Designing a minibinder against flagellar assembly protein FliH

Target, FliH: MNNKIIKSKKASYKGVLDLSIIDKVRVGESNLNKENDCRFRDEVIKEAIESAEIKKNEILEEAKINAQNIEKQAYEKGYSQGQKNGYEDGYKESYDEYTQKAKDEADFIKNQANLILLQANEKMTEYIKEKNKEIVRLAINMASSVLKKHFEDEESMSDLLKQIIQDYEGSSSFIVRCSSFYKDNIEKEFKLFKEETSLKSSVFVIADDSIDKGNAIIQKENGRIIVGIDCAMEKLKEELLGE

Starting binder: SSSSESILISLIKLFSDPDSKSNLEKVIEVLMIVINSGNLSPSEKIILKIFVRIIRKMIKEEKKS

A model of the two together, with the target as the first chain:
């Protein structure tokens, strides 16, 4: 409810005169003695009105001061709360934003680090595979070099051929194609070998200088056998390298 | 294949130990791995066994000198 309701409750006070004041005025209008009574009654009424005005002014001034203090306190409280609420909301929003940005940056760095680790592991796996292949190639090359040195001896081929031919039964003749470097020794050694072991097969040697030292081709009735360093090294590459 | 992986592991161990064997003895070990584990024809196996024997003989002759 508003000031209109309060105003209507107070309007009747001015319509009611102070009956004690009116009664004193009526009584004071008699003869000479009445005039003295009238002046006394007029002085009492005047003092009562002045006292009421002073009291009224005191009440209104206190109400004005209280109203100004309430208004000031309400303004200051509203301003302080508005400033505090605005600061706290701004701080929280800024904190959440920078915290989220820092988390996003940390996650990006973590993802980049994980990608680098994955790529490093893949490169290491590939490096190890290539190193293993290089080690095998080195071993094959060393084997080839050592065997080539052995086969620089003109007498070296006959021992290889004797062992191979002994394990191949069922052929009546063998034709050996190899470097002319070995021919005389092979013919000599197989003549002796045939006598010593009662070998029934015949062995013939054909010089073929297109065949490198340490290699030979053994031809028999049902096929041929490729023997020597180069075929063995190719087989090692196949079994060890998958080539 | 698991056979190829076993061969690779054996080779890695053989060549990772620099003090255990000479280069010729390492070559023999490679040849023996293929002889025992490889898919070889009878003639291929014979040839490689002969080569192992040749290399062992050469090691013996080096040690005599």
């Amino acid at each position: 409810m508003n000031n209109k309701i309060i105003k209507s409750k107070k309007a009747s006070y001015k319509g009611v005169l102070d009956l004690s004041i009116i009664d004193k005025v009526r009584v004071g209008e008699s003869n000479l003695n009445k005039e003295n009574d009238c002046r006394f009654r007029d002085e009492v009424i005047k003092e009562a009105i002045e006292s009421a005005e002073i009291k009224k002014n005191e009440i209104l001034e206190e109400a004005k001061i209280n109203a100004q203090n309430i208004e000031k306190q309400a303004y200051e409280k509203g301003y302080s709360q508005g400033q505090k609420n605005g600061y706290e909301d701004g701080y929280k929003e800024s904190y959440d934003e920078y915290t989220q940005k820092a988390k996003d940056e940390a996650d990006f760095i973590k993802n980049q680090a994980n990608l680098i680790l994955l790529q490093a592991n893949e490169k290491m796996t590939e490096y190890i595979k290539e190193k293993n292949k290089e080690i095998v190639r080195l071993a094959i090359n060393m084997a080839s070099s050592v065997l080539k040195k052995h086969f620089e001896d003109e007498e070296s081929m006959s021992d290889l051929l004797k062992q191979i031919i002994q394990d191949y039964e069922g052929s009546s003749s063998f034709i050996v194609r190899c470097s002319s470097f070995y021919k005389d020794n092979i013919e000599k050694e197989f003549k002796l070998f045939k006598e010593e072991t009662s070998l029934k097969s015949s062995v013939f040697v054909i010089a073929d200088d297109s065949i490198d030292k340490g290699n030979a081709i053994i031809q028999k009735e049902n096929g041929r056998i490729i023997v020597g360093i180069d075929c063995a090294m190719e087989k090692l590459k196949e079994e060890l390298l998958g080539e | 294949s698991s056979s190829s992986e076993s061969i690779l592991i054996s080779l890695i161990k053989l060549f990772s130990d620099p003090d255990s064997k000479s280069n010729l003895e390492k070559v023999i070990e490679v040849l023996m791995i293929v002889i025992n584990s490889g898919n070889l024809s009878p003639s291929e196996k014979i040839i490689l066994k002969i080569f192992v024997r040749i290399i062992r003989k050469m090691i013996k002759e080096e040690k005599k000198s």

All structures and binding effects described here are computed predictions, not laboratory measurements.

1. Q: The starting binder, our first template, has no reliable placement on the target. Does L48V+F51W, in its helix 3, hurt or help binding? A: It is predicted to hurt. The variant cannot be placed reliably either, so contacts offer no explanation.

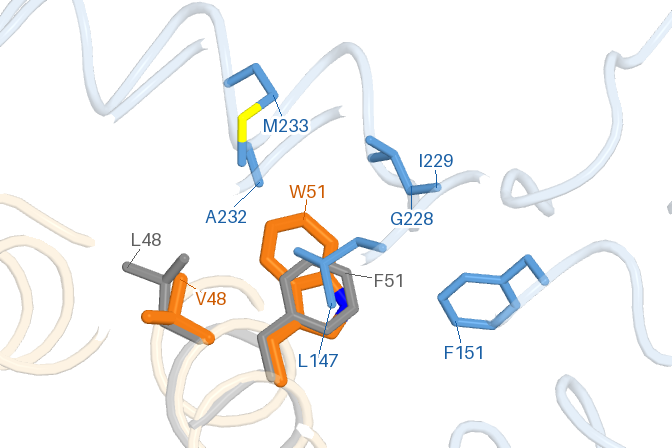
L48V+F51W near target L147, F151 and A232, with the old binder overlaid on the new pose, old side chains gray, new ones orange and target residues blue. Throughout, dashed lines are the polar contacts of just the one model drawn; the description keeps to bonds found in a majority of the models.

2. Q: Binder S43, in helix 3, has no assignable contacts. What does S43L do to binding? A: Nothing notable is predicted, and the template stays. Leucine rests against target Y168 and I225, to no evident advantage.

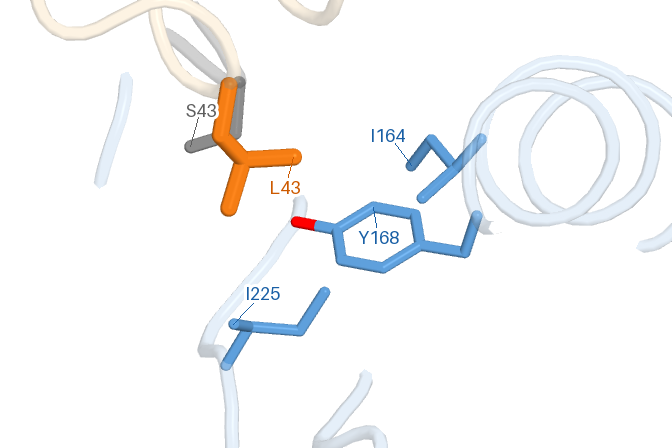
S43L beside target I164, Y168 and I225.

3. Q: Would V27S+I54V, in helices 2 and 3 of the still unplaced template, disrupt binding? A: Yes, predicted binding suffers, and the pair is dropped. The placement remains uncertain, leaving the cause unknown.

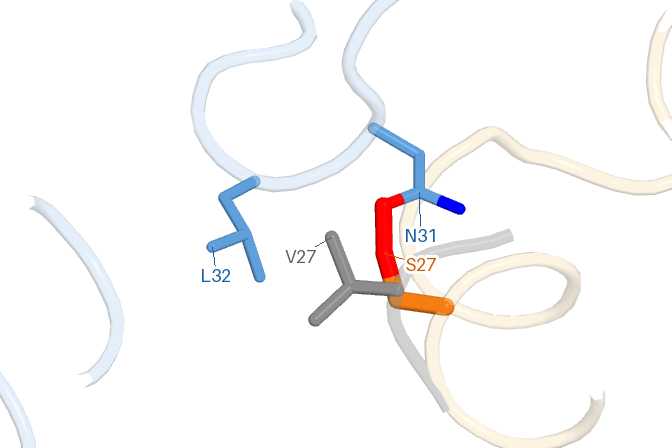
V27S near target N31 and L32, with the old binder overlaid on the new pose.

4. Q: Binder L24, in helix 2, has no known target partner. Is L24E something I'd regret ordering? A: No, it improves predicted binding and becomes the template. Glutamate only grazes target V146, which hardly explains the gain. Perhaps removing a hydrophobic side chain discourages competing orientations.

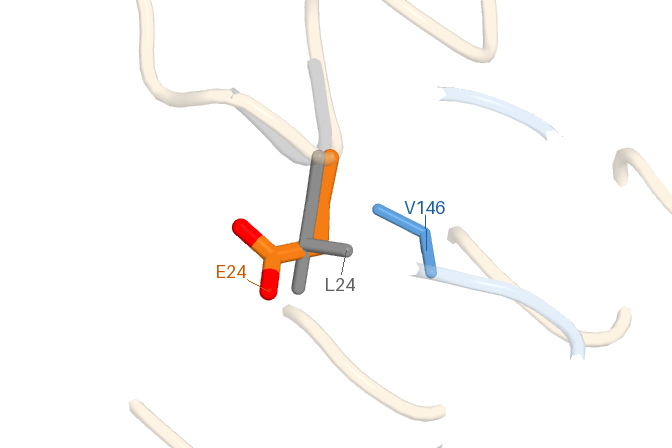
L24E near target V146, with the old binder overlaid on the new pose.

5. Q: Binder N23, in helix 2, lies against target M142, while P42, in helix 3, has no lasting contact. How does N23D+P42R stack up against the template? A: Ahead in predicted binding, so both substitutions carry forward. D23 keeps the M142 contact and forms a salt bridge with target R41, while R42 brushes target D167 and Y168. Binder S37 and N39 also engage target E239. The new charge pair plausibly helps, but neither substitution is tested alone.

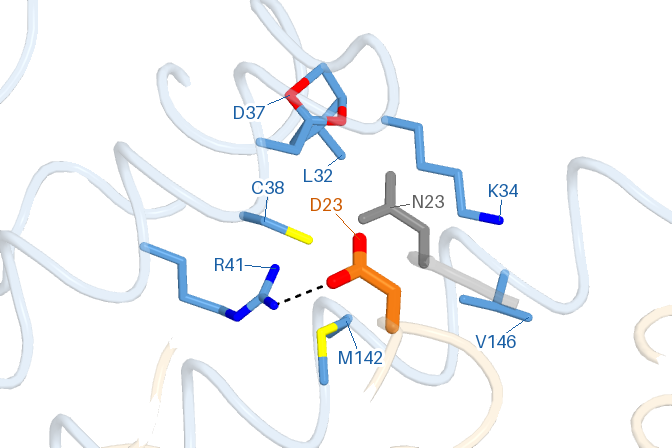
N23D among target C38, R41 and M142.

6. Q: Binder K26, in helix 2, forms a salt bridge with target D42 and touches M142. Binder loop residue L40 meets target K235 and E239. Does K26E+L40F hurt or help? A: It hurts predicted binding and is discarded. E26 loses steady contact, F40 adds target L236, and the binder shifts, taking its F15 off target A139 and M142. Replacing a lysine beside an aspartate with another acid may contribute, though the bulkier F40 could too.

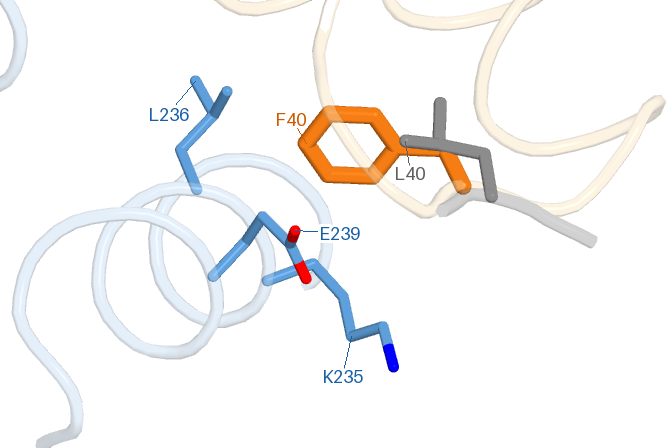
L40F beside target K235, L236 and E239.

7. Q: Binder S43 now skims target Y168. What does S43H do to binding? A: Predicted binding holds steady, and serine stays. Histidine hydrogen-bonds to Y168, but such a bond may merely repay the cost of taking polar groups out of water.

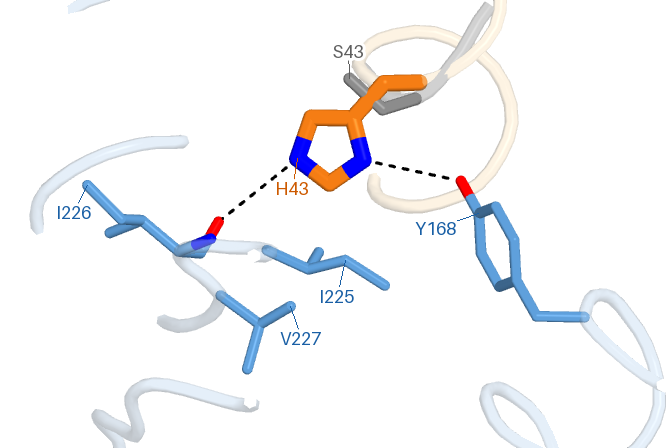
S43H near target Y168, I225 and V227.

8. Q: Binder I50, in helix 3, sits against target L160, Q163 and I164. Would I50F disrupt binding? A: No, it enhances modelled binding and joins the template. The ring covers target D159, L160 and Q163. Binder R42 gains a salt bridge with target D167 and binder I46 meets Q163, although binder F51 leaves L160. The broad aromatic face may seat helix 3 better along this target helix.

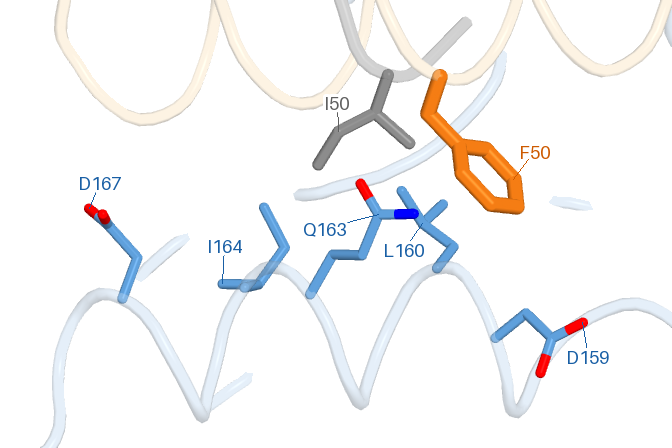
I50F among target D159, L160, Q163 and I164.

9. Q: Binder E24 just reaches target V146. Would I regret ordering E24Q? A: Not really; predicted binding is about unchanged, and the template keeps glutamate. Glutamine makes the same glancing contact, suggesting that the negative charge matters little here.

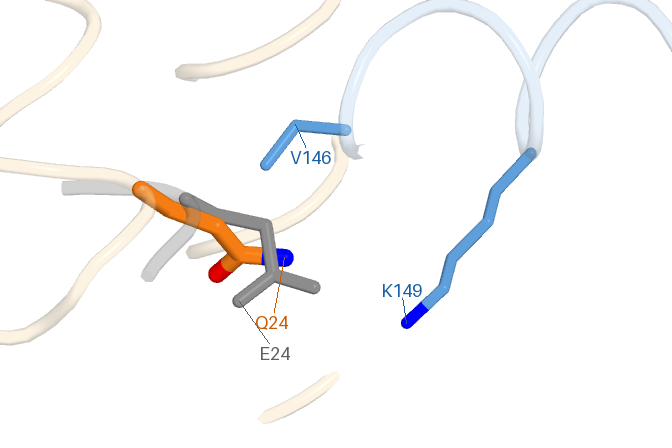
E24Q near target V146 and K149.

10. Q: Binder S43 lightly touches target I164, Y168 and I225. How does S43I compare with the template? A: Roughly level in predicted binding, so it is not adopted. Isoleucine nestles against Y168 and I225, and binder D23 pairs with target R41. Meanwhile, binder R42 loses a hydrogen bond to the target D167 backbone, and binder I46 leaves target Q163. These gains and losses may cancel.

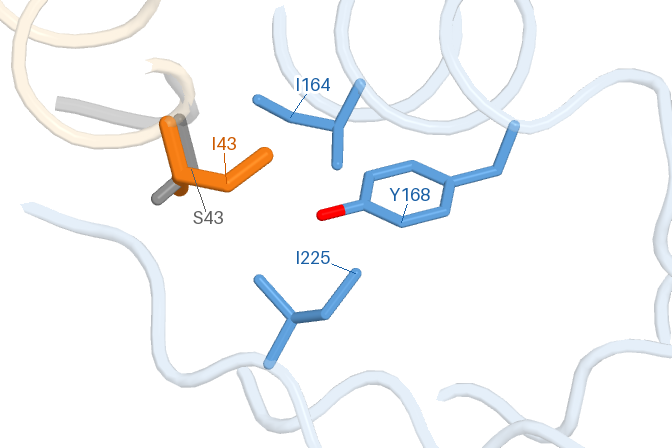
S43I beside target I164, Y168 and I225.

11. Q: In binder helix 2, K26 now only grazes target M142, while V34 contacts target L236, E239 and L240. Does K26E+V34I hurt or help? A: It hurts predicted binding severely and is dropped. E26 has no stable partner, and I34 keeps valine's neighbours. In helix 1, binder I12 loses target I135, and binder F15 loses target A139 and M142. Both variants carrying K26E fall behind, making the charge reversal a suspect, but crowding by isoleucine cannot be excluded.

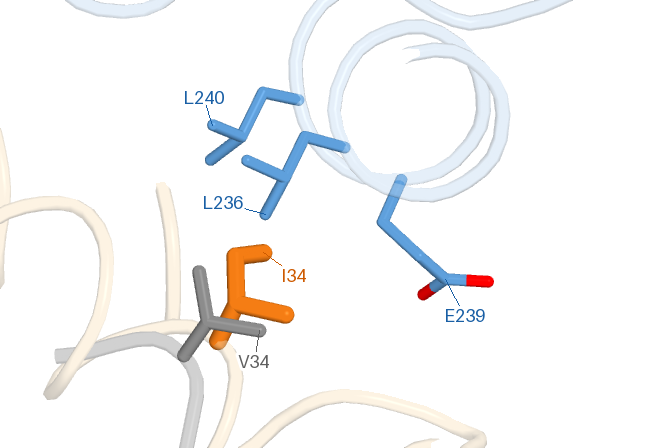
V34I beside target L236, E239 and L240.

12. Q: Binder V27 rests on target M142, A143 and V146. What does V27F do to binding? A: It weakens predicted binding, so the template stands. The ring contacts target A139, I140 and A143, binder I12 trades target I135 for I128, and binder F15 again loses A139 and M142. A bulky group here probably competes with F15 for room.

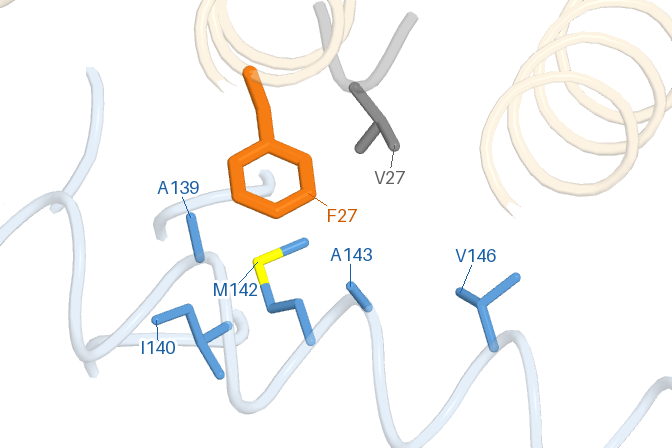
V27F among target A139, I140 and A143.

13. Q: With binder E24 skimming target V146 and binder V27 on target M142, A143 and V146, would E24Y+V27L disrupt binding? A: Yes, modelled binding weakens, and neither substitution is kept. Y24 presses on V146 and L27 meets target A139, M142 and A143, but binder I12 and F15 lose the same contacts as in step 12. Extra bulk at 27 may again be responsible, though the tyrosine's effect cannot be separated.

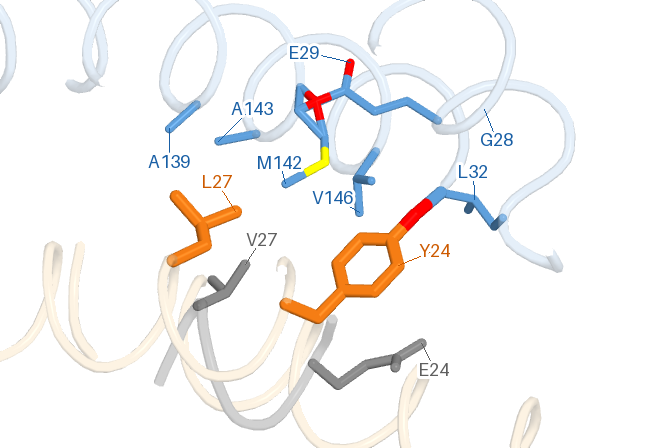
E24Y+V27L near target A139, M142, A143 and V146.

14. Q: Binder F51, in helix 3, sits among target L147, F151, G228, I229 and A232. Is F51M an order I'd regret? A: Probably; predicted binding worsens, so phenylalanine stays. Methionine retains those neighbours except F151, and binder I12 and F15 lose contacts once more. This hydrophobic pocket seems to prefer a rigid phenyl ring to a flexible chain.

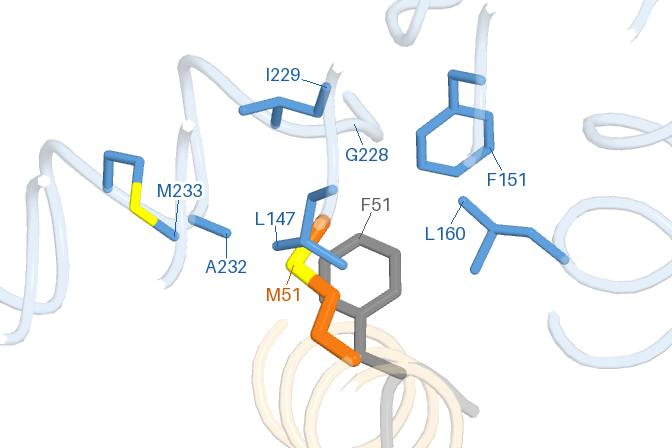
F51M among target L147, F151, I229 and A232.

15. Q: Binder V27 still contacts target M142, A143 and V146. How does V27S alone stack up against the template? A: Ahead in predicted binding, and it is kept. Serine touches just A143. Binder I47 gains target I164, and binder N39 exchanges its earlier contacts with target E239 for a backbone hydrogen bond. A small residue may let the helices settle together without displacing binder F15. The loss in step 3 involved I54V as well, on a template with no settled position.

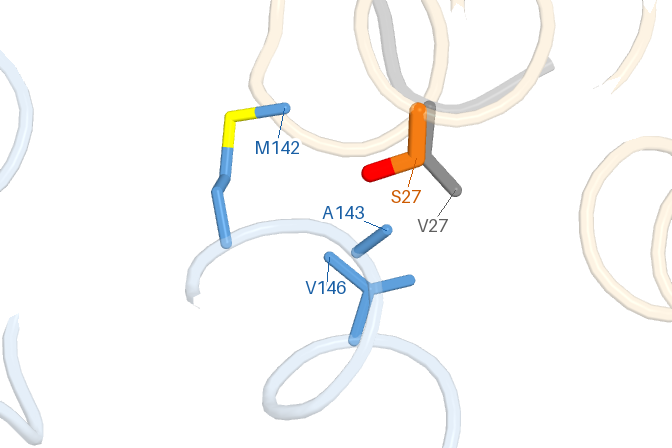
V27S beside target M142, A143 and V146.

The best design carries N23D+L24E+V27S+P42R+I50F. It is predicted to bind far better than the start, with a confidently modelled interface.

Final binder: SSSSESILISLIKLFSDPDSKSDEEKSIEVLMIVINSGNLSRSEKIILKFFVRIIRKMIKEEKKS

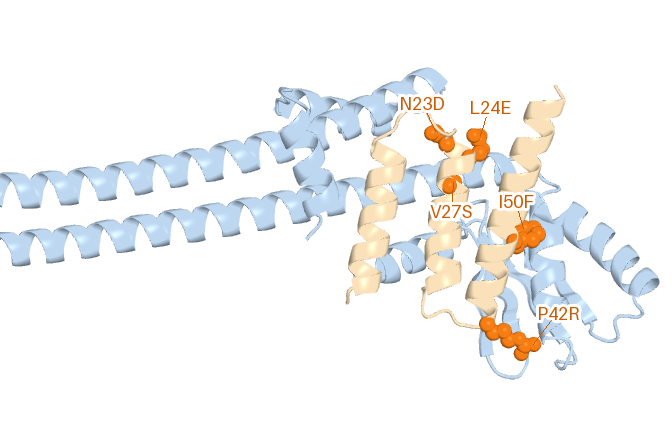
The final complex, with the target pale blue, the binder pale orange and side chains that differ from the start as orange spheres.

For FliH, the predictions favor a broad hydrophobic face with well-placed phenylalanines: binder F51 in the pocket around target L147 and F151, F50 over target L160, and F15 against target I135, A139 and M142. Aliphatic side chains extend this face, with binder L11, L31 and V34 covering target V136, L236 and L240, and binder I46 and I47 meeting target I164. They also favor complementary charges around it: binder D19, D23, R42 and E44 pair with target R39, R41, D167 and K235, respectively.

Binder position 27 does best when small and position 24 when polar, while enlarging S43 brings no predicted benefit. The predictions argue against bulk at 27, replacing F51 and, less certainly, an acid at 26. Above all, they disfavor changes that pull binder F15 off target A139 and M142, a loss seen in every setback from step 6 onward.